# Tuning a nanobody against a UPF0310 protein

The nanobody in this tutorial covers a patch of strands, neighboring loops and one helix face on UPF0310 protein CBF30_03365 from Enterococcaceae. The surface mixes aromatic side chains with a cluster of positive charges.

Target sequence: MNATRYWIGVASYDHVSTGVKQQFCQVCHGKSTPLNRMNTGDWLIYYSPKYHFKDSEPYQHFTALGQILDAAAYQVEMAPHFLPFRRDVRYRKNITPLALSFVQQHPLWSEYQSRLRFGHFEIPHELFALIGKELTKYK

Starting nanobody: EVQLVESGGGLVQAGGSLRLSCVASGIISSILPAAWYRQPPGNERDWVATIFDGDIDYADSVKGRFTVSRDNAKNTLYLQMNSLEPEDTATYYCWDIFTPIWGQGTLVTVSS

Predicted structure:
């Protein structure tokens, strides 16, 4: 049985950057259920289809890597009437964004490409390691 | 291929201390991002601590009692466990975050 699980979350890079600075994750428009599926010690990779949320041009890079910390999901007020849930994450430093085309060459990715539209989904360790090594330039 | 071998487990009374070692074998060309996990008898494997990029994070249940350190000259990761409690009884594993191979682990038994 695999005790650690690995996840992809989807958000624009500007949103990801805010979460990295403040050490949190927020997925699926701020819902709590996806956060509660992740266990303490699980790993999260962000994919950013756009650099800024409202951009018309695609960006399509993986943009962050972090570990889910030992804390429950919590709610914050981001704006009047927008009260998303968040979870604490320890993000890796010195990330180099990785183009989506890199993983599209990998045989397993075809099974997961369509899941990007769901905003948060589990991946096998093999894909996590493939993406995570490149994001951190780990050799 | 890198293999990680855990050692240093044993029987200890509550309040006691142990130091676990994790020795990397095989060809290593860089600093390993590593974690300690533990599996209590009859339970799932739990995250204990992570060392990555020089940062160390701990599960709340061990924070302040356990300390991770590394000796790069010996390719060895350590877990210093102080103020041990019976709930710390488990098989302890060290693990390369990017490699999905679990070793045999080392058993720690804390008696009351």
């Amino acid at each position: 049985m695999n005790a650690t699980r690995y996840w992809i979350g989807v958000a624009s890079y500007d949103h990801v950057s805010t979460g990295v600075k403040q050490q949190f994750c927020q997925v699926c428009h701020g819902k709590s259920t996806p956060l509660n599926r992740m266990n303490t010690g699980d790993w999260l990779i962000y994919y950013s289809p756009k650099y800024h949320f409202k951009d018309s041009e695609p960006y399509q890079h993986f943009t962050a890597l972090g570990q889910i910390l030992d804390a429950a999901a919590y709610q914050v007020e981001m704006a009047p009437h927008f009260l998303p849930f968040r979870r604490d994450v320890r993000y890796r430093k010195n990330i180099t964004p990785l183009a989506l085309s890199f993983v599209q060459q990998h045989p397993l990715w075809s099974e997961y490409q369509s899941r990007l539209r769901f905003g948060h989904f589990e991946i096998p360790h093999e894909l996590f390691a493939l993406i995570g090594k490149e994001l951190t330039k780990y050799k | 291929e890198v293999q990680l071998v855990e050692s240093g487990g044993g029987l200890v009374q509550a309040g006691g201390s142990l130091r676990l070692s994790c020795v990397a074998s095989g060809i290593i060309s860089s600093i390993l991002p590593a974690a300690w996990y533990r599996q209590p008898p009859g339970n799932e494997r739990d995250w204990v601590a992570t060392i990555f990029d020089g940062d160390i994070d701990y599960a709340d249940s061990v924070k302040g009692r356990f300390t991770v350190s590394r000796d790069n000259a010996k390719n060895t990761l350590y877990l210093q466990m102080n103020s041990l409690e019976p709930e710390d009884t488990a098989t302890y594993y060290c693990w390369d975050i990017f490699t999905p191979i679990w070793g045999q682990g080392t058993l720690v038994t804390v008696s009351s």

All structures and outcomes here come from a model's assessment of the predicted interface, not from measurement. Numbering runs sequentially along each chain, with no antibody scheme. Every mutation is in the nanobody, and each round builds on the current lead, the best design so far.

## Round 1: Phe98→His

Phe98 in CDR3 rests against the target's Phe128, Ala129, Gly132, Lys133 and Tyr138. What does Phe98→His do?

The variant scores below the start. The pose shifts, and His98 touches the target's Lys133 and hydrogen-bonds to Thr136. The smaller, more polar ring probably covers this helix face less well.

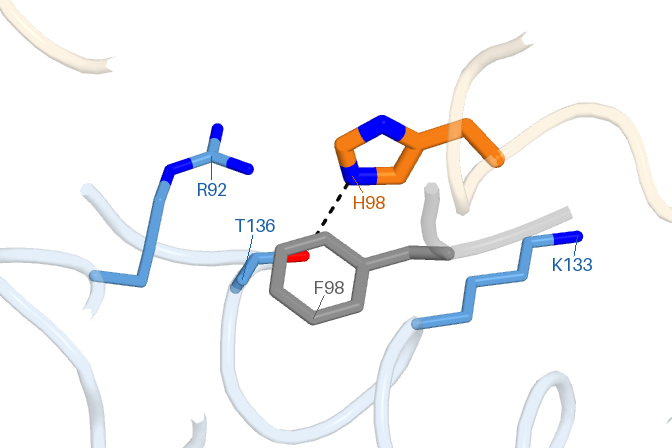
Phe98→His (old side chain gray, new orange) beside target Arg92, Lys133 and Thr136 (blue), with the old binder laid onto the new pose. The close-ups each come from a single predicted structure, whose polar contacts are dashed; the discussion ignores those that don't recur across predictions.

## Round 2: Asp55→Leu

Asp55 in CDR2 forms salt bridges with the target's Arg90 and Lys93. How does Asp55→Leu fare?

The calculation strongly disfavors it, and no reliable pose emerges. Leucine cannot pair with these positive charges, which likely explains the drop.

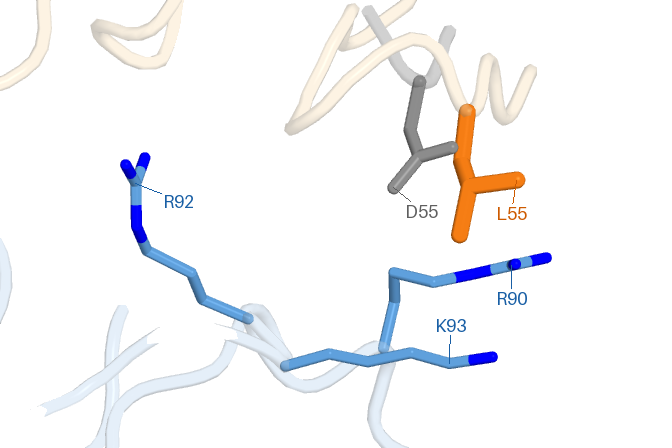
Asp55→Leu near target Arg90, Arg92 and Lys93.

## Round 3: Trp95→His and Phe98→Met

In CDR3, Trp95 touches the target's His125, while Phe98 covers the helix. What follows from Trp95→His with Phe98→Met?

The pair scores about level with the start, which remains the lead. His95 still meets the target's His125, and Met98 keeps Gly132 and Lys133. A flexible nonpolar chain may be a passable substitute for the ring.

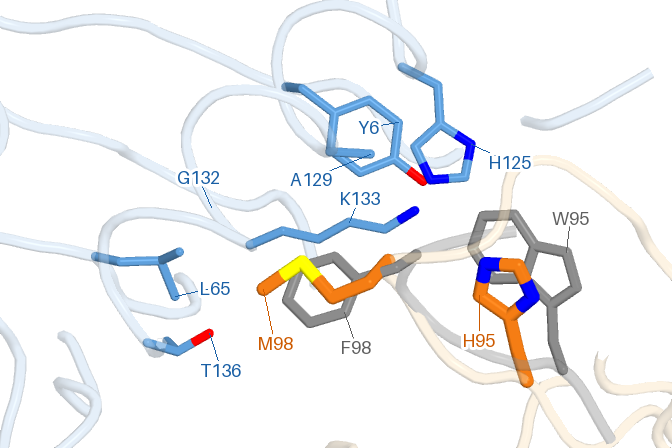
Trp95→His and Phe98→Met near target His125, Gly132 and Lys133.

## Round 4: Phe52→Trp and Phe98→Trp

Phe52 in CDR2 lies against the target's Trp43 and Arg92, and Phe98 against its helix. What if both rings grow, through Phe52→Trp and Phe98→Trp?

By the model, this design is more likely to bind, and it becomes the current lead. Trp52 additionally reaches the target's Leu65 and Thr136, while Trp98 keeps the same neighbors. Broader rings plausibly bury more surface, though neither mutation can be credited alone.

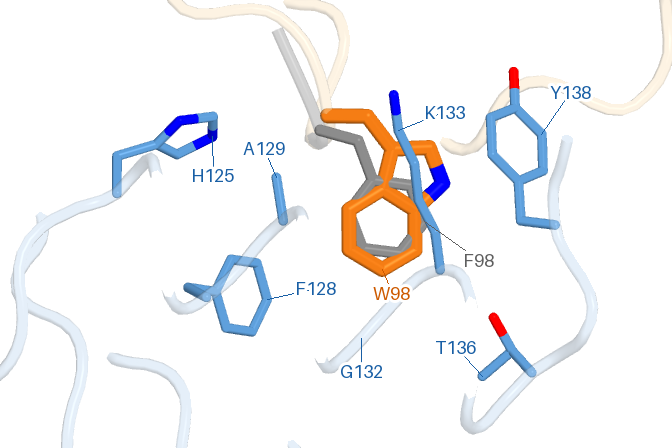
Phe98→Trp beside target Phe128, Ala129, Gly132 and Lys133.

## Round 5: Pro100→Asn

Pro100 in CDR3 leans on the target's His125. Does Pro100→Asn matter?

It scores above the current lead and is carried forward. Asn100 keeps that contact, and the binder's Asp53 gains a salt bridge to the target's Lys139. Local contacts do not explain the gain, though a polar side chain may suit this spot.

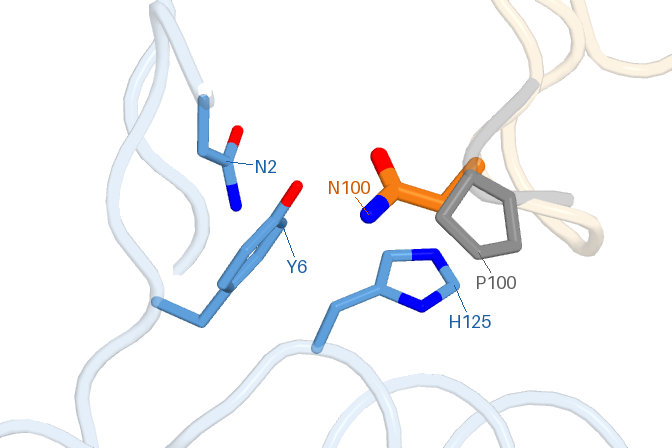
Pro100→Asn near target Asn2, Tyr6 and His125.

## Round 6: Thr50→Ile, Asp53→Asn and Asp55→Glu

In CDR2, Thr50 touches the target's Trp43 and hydrogen-bonds to its Gln67, while Asp53 and Asp55 now pair with its Lys139 and Arg92. What comes of Thr50→Ile, Asp53→Asn and Asp55→Glu?

The design scores far below the current lead. Ile50 loses the hydrogen bond, Asn53 has no lasting partner, and Glu55 turns to the target's Lys93. Backbone hydrogen bonds to the target's Arg92 and Asp70 also vanish, so lost polar contacts are a likely cause.

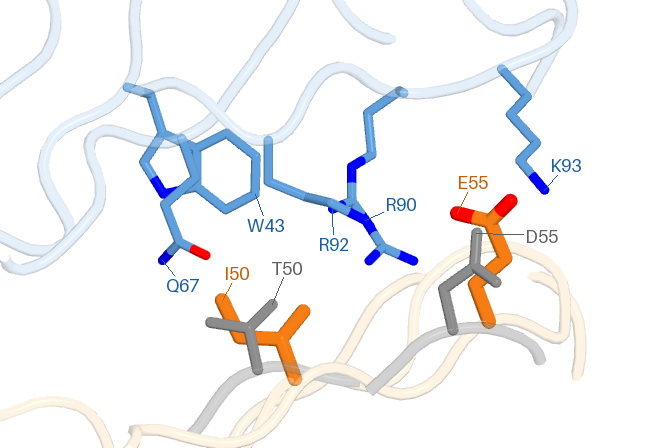
Thr50→Ile and Asp55→Glu near target Trp43, Gln67, Arg92 and Lys93.

## Round 7: Asp55→Glu

What does Asp55→Glu do alone, given the aspartate's salt bridge to the target's Arg92?

The prediction hardly moves, and Asp55 stays. Glu55 pairs with the target's Lys93 instead, suggesting that charge matters more than length. This mutation alone does not account for round 6.

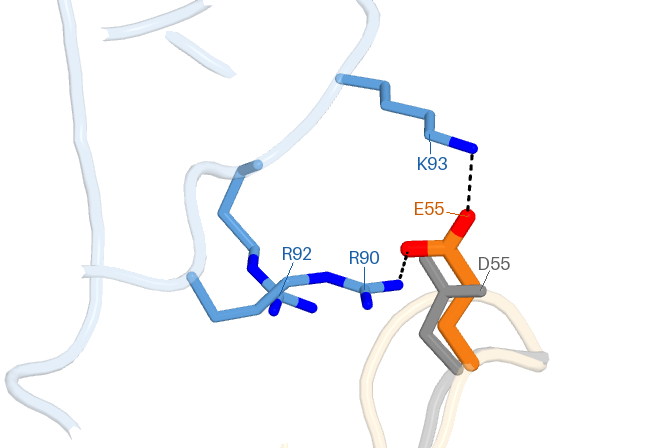
Asp55→Glu beside target Arg90, Arg92 and Lys93.

## Round 8: Trp52→Tyr, Asp55→Glu and Asp57→Tyr

Trp52 contacts the target's Trp43, Leu65 and Arg92, while CDR2's Asp55 and Asp57 pair with target Arg92 and Arg90. How do Trp52→Tyr, Asp55→Glu and Asp57→Tyr fare together?

Binding becomes much less likely, by the model, which finds no dependable pose. Since Glu55 is tolerated alone, suspicion falls on the tyrosines or the combination.

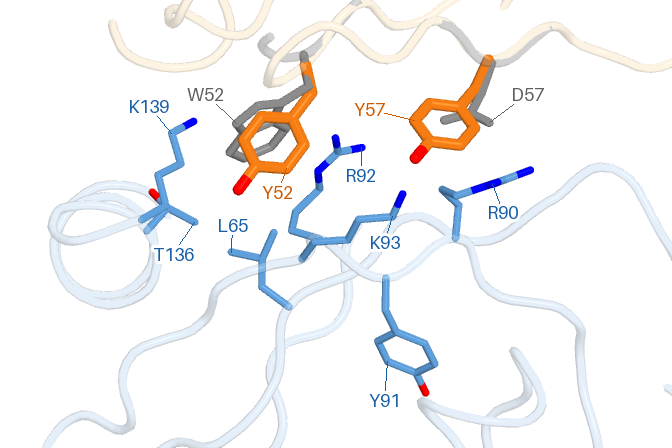
Trp52→Tyr and Asp57→Tyr, laid onto the earlier pose, near target Leu65, Arg90 and Arg92.

## Round 9: Trp52→Asp and Trp98→Phe

Trp52 covers the target's Trp43 and Leu65, and Trp98 its helix. What happens with Trp52→Asp and Trp98→Phe?

The pair is heavily disfavored, and its placement is uncertain. Phe98 is compatible with the starting pose, so the likelier cause is a small, charged residue facing a nonpolar patch.

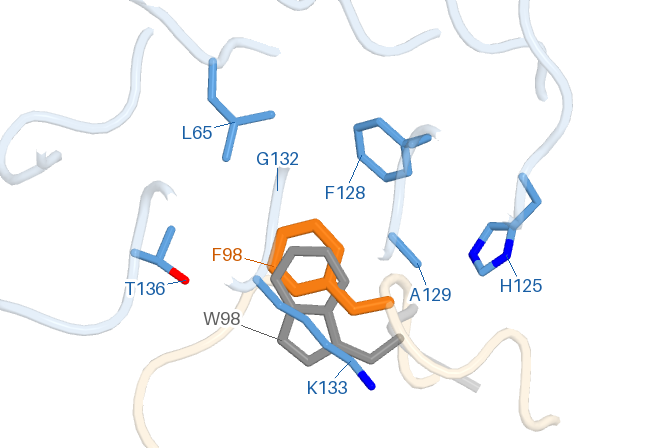
Trp98→Phe near target Phe128, Gly132 and Lys133.

## Round 10: Thr50→Phe, Trp52→His and Thr99→Asn

Thr50 and Trp52 share the target's Trp43, while Thr99 in CDR3 grazes its His125. What do Thr50→Phe, Trp52→His and Thr99→Asn bring?

They are expected to reduce affinity sharply. With no trustworthy pose, crowding at position 50 and poorer coverage at 52 remain guesses.

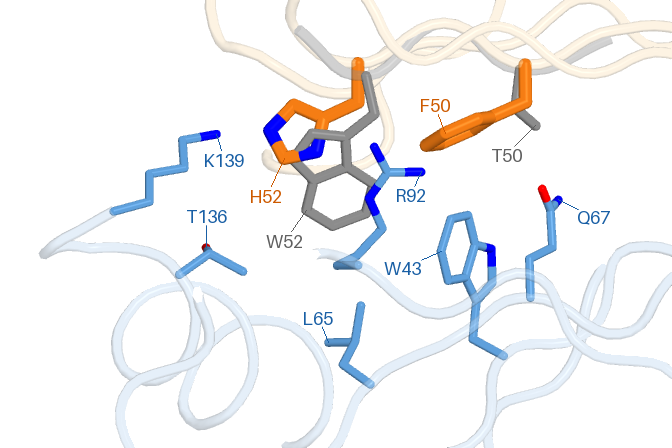
Thr50→Phe and Trp52→His, laid onto the earlier pose, near target Trp43, Leu65 and Gln67.

## Round 11: Asp53→Trp, Ala59→Tyr and Asn100→Ile

Asp53 pairs with the target's Lys139, Ala59 in CDR2 brushes its Asp70, and Asn100 meets its His125. How does the model judge Asp53→Trp, Ala59→Tyr and Asn100→Ile?

It scores them far below the current lead and cannot place the nanobody convincingly. Lost charge and added bulk could both contribute.

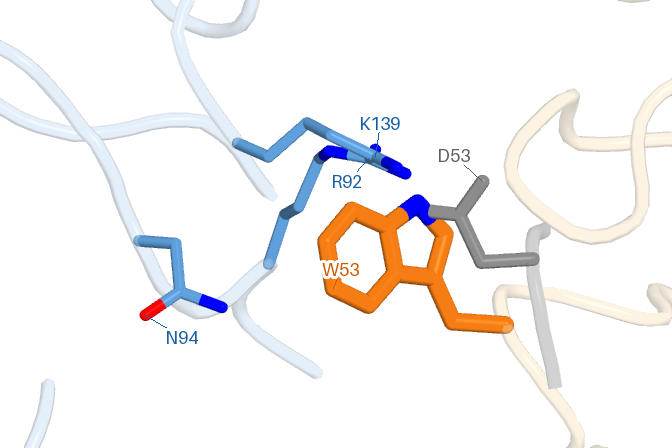
Asp53→Trp near target Arg92, Asn94 and Lys139.

## Round 12: Ile31→Gly, Asp57→Val and Thr99→Asn

Ile31 in CDR1 has no stable target contact, Asp57 forms a salt bridge with the target's Arg90, and Thr99 skims its His125. Where do Ile31→Gly, Asp57→Val and Thr99→Asn take the design?

The calculation favors them, and all three enter the current lead. Val57 rests on the target's Arg90 without a charge pair, Gly31 and Asn99 stay peripheral, and Trp52 regains a contact with target Thr136 lost in round 5. Valine may suit arginine's hydrocarbon stem, but the contacts single out no cause.

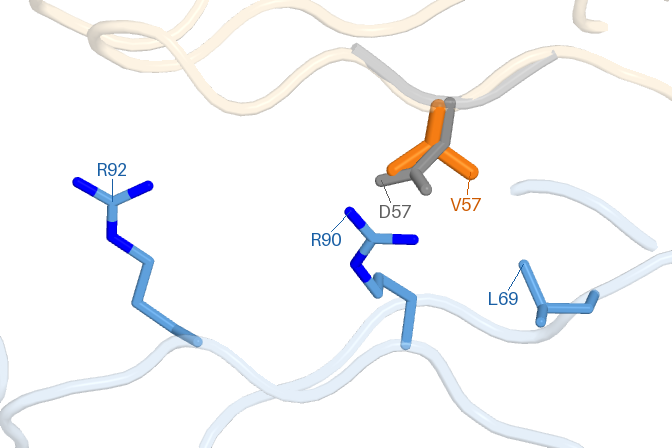
Asp57→Val beside target Leu69, Arg90 and Arg92.

## Round 13: Asn100→Val

Asn100 sits against the target's His125. What does Asn100→Val change?

It is expected to reduce affinity. Val100 keeps the contact, but the binder's Trp95 loses its current partners, target Thr4 and Tyr6. A branched nonpolar residue may alter how CDR3 sits.

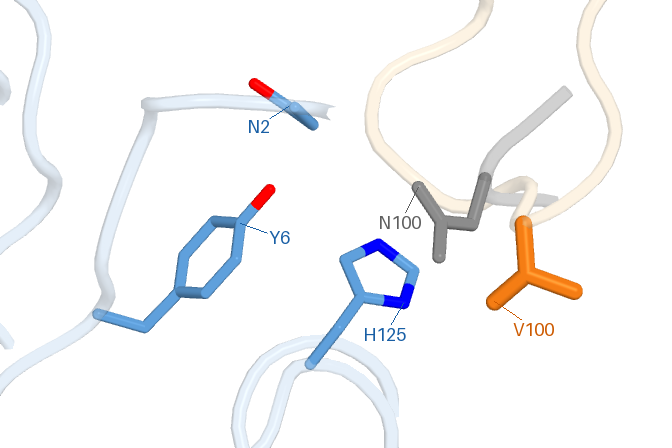
Asn100→Val near target Asn2, Tyr6 and His125.

## Round 14: Ala59→Leu

Ala59 only just reaches the target's Asp70. Does Ala59→Leu make a difference?

The result is a near tie, so Ala59 stays. Leu59 makes fuller contact, but a nonpolar group probably gains little against an aspartate.

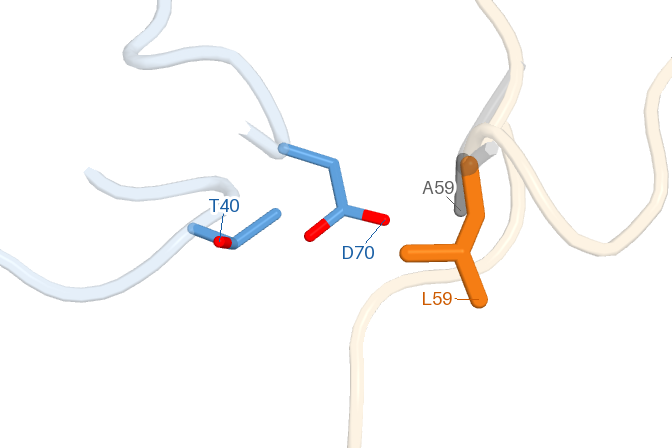
Ala59→Leu beside target Thr40 and Asp70.

## Round 15: Asp53→Asn, Val57→Tyr and Trp98→Phe

Asp53 now pairs with the target's Arg92, Val57 touches its Arg90, and Trp98 covers its helix. What about Asp53→Asn, Val57→Tyr and Trp98→Phe?

The calculation disfavors the set. Tyr57 adds contacts with the target's Gln67 and Leu69, Phe98 keeps the helix contacts, and Asn53 loses the salt bridge. The lost charge or smaller ring may outweigh the additions.

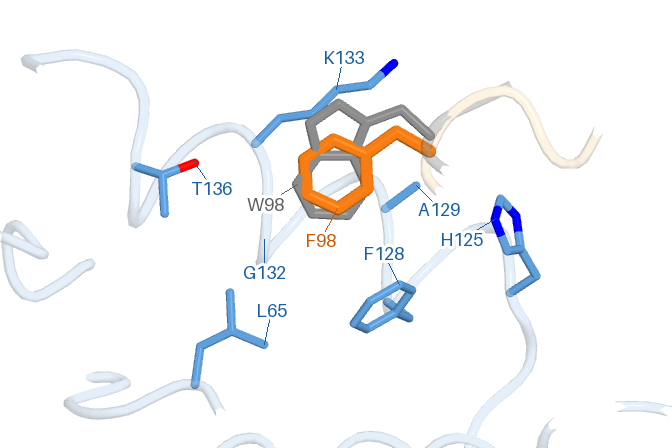
Trp98→Phe against target Phe128, Ala129, Gly132 and Lys133.

## Round 16: Trp98→Asp and Asn100→Ser

Trp98 spans the target's helix from Phe128 to Lys133, and Asn100 touches its His125. What results from Trp98→Asp and Asn100→Ser?

The variant is far less likely to bind, by the model, and has no settled pose. Losing nonpolar cover on the helix is the probable cause, although serine's share is unknown.

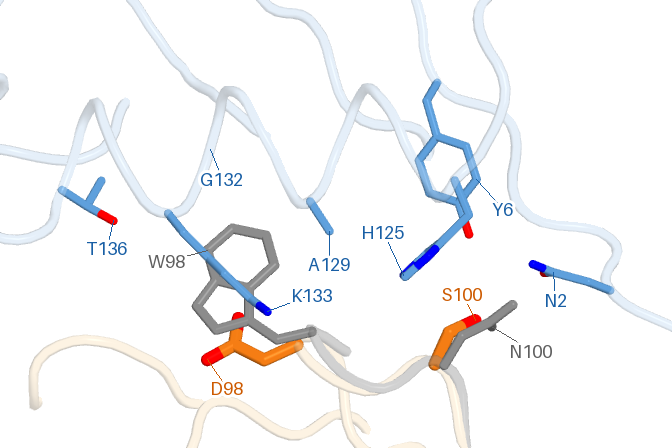
Trp98→Asp and Asn100→Ser, laid onto the earlier pose, near target His125, Gly132 and Lys133.

## Round 17: Asn100→Ile

Asn100 still contacts the target's His125. How does Asn100→Ile do alone?

It scores below the current lead. As with valine, that contact survives while the binder's Trp95 leaves target Thr4 and Tyr6, again suggesting that branching near the backbone disturbs the loop.

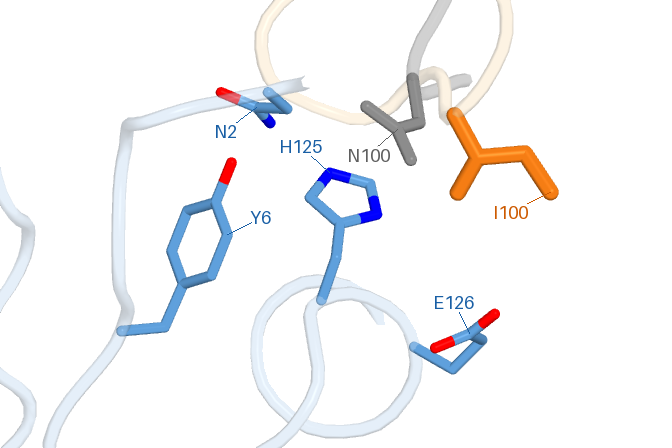
Asn100→Ile near target Tyr6, His125 and Glu126.

## Round 18: Ile28→Thr

Ile28 in CDR1 makes no persistent contact with the target. What is the effect of Ile28→Thr?

Predicted binding is about unchanged, and Ile28 stays. Thr28 also lacks a steady partner, which presumably explains the indifference.

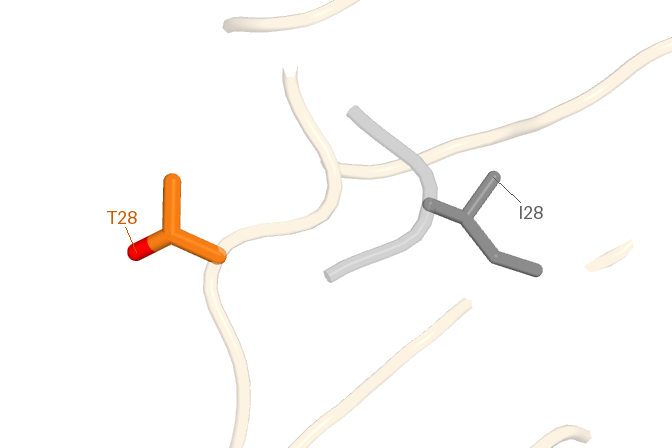
Ile28→Thr, with the old binder laid onto the new pose and no target residue close enough to draw.

## What this target wants

The best design is the one from round 12, carrying Ile31→Gly, Phe52→Trp, Asp57→Val, Phe98→Trp, Thr99→Asn and Pro100→Asn. It scores far above the start, with a confidently predicted interface.

Final nanobody: EVQLVESGGGLVQAGGSLRLSCVASGIISSGLPAAWYRQPPGNERDWVATIWDGDIVYADSVKGRFTVSRDNAKNTLYLQMNSLEPEDTATYYCWDIWNNIWGQGTLVTVSS

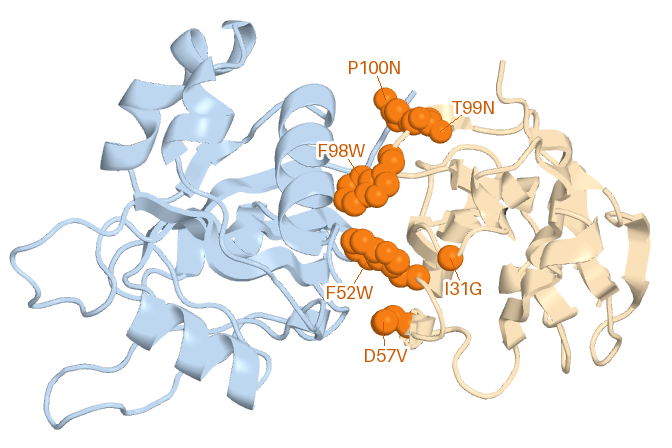
The final complex, with the target pale blue, the binder pale orange and side chains that differ from the start as orange spheres.

The predictions favor large aromatic side chains at two nanobody positions: Trp52 over the target's Trp43, Leu65 and Arg92, and Trp98 over the helix face where small Ala129 and Gly132 leave room. Around these, the binder's Thr50 hydrogen-bonds to target Gln67, while Trp95, Ile97 and the framework's Tyr37, Trp47 and Asp60 extend the interface.

They also favor acidic residues at binder positions 53 and 55, facing the target's positive cluster, although only 55 is tested alone. Position 57 can do without a charge, and position 100 does best with asparagine among the residues tried.

The calculations argue against leucine at 55, histidine at 98 and valine or isoleucine at 100. Less directly, since the evidence comes from combined mutations, they discourage aspartate at 52 or 98 and bulky nonpolar replacements for Thr50.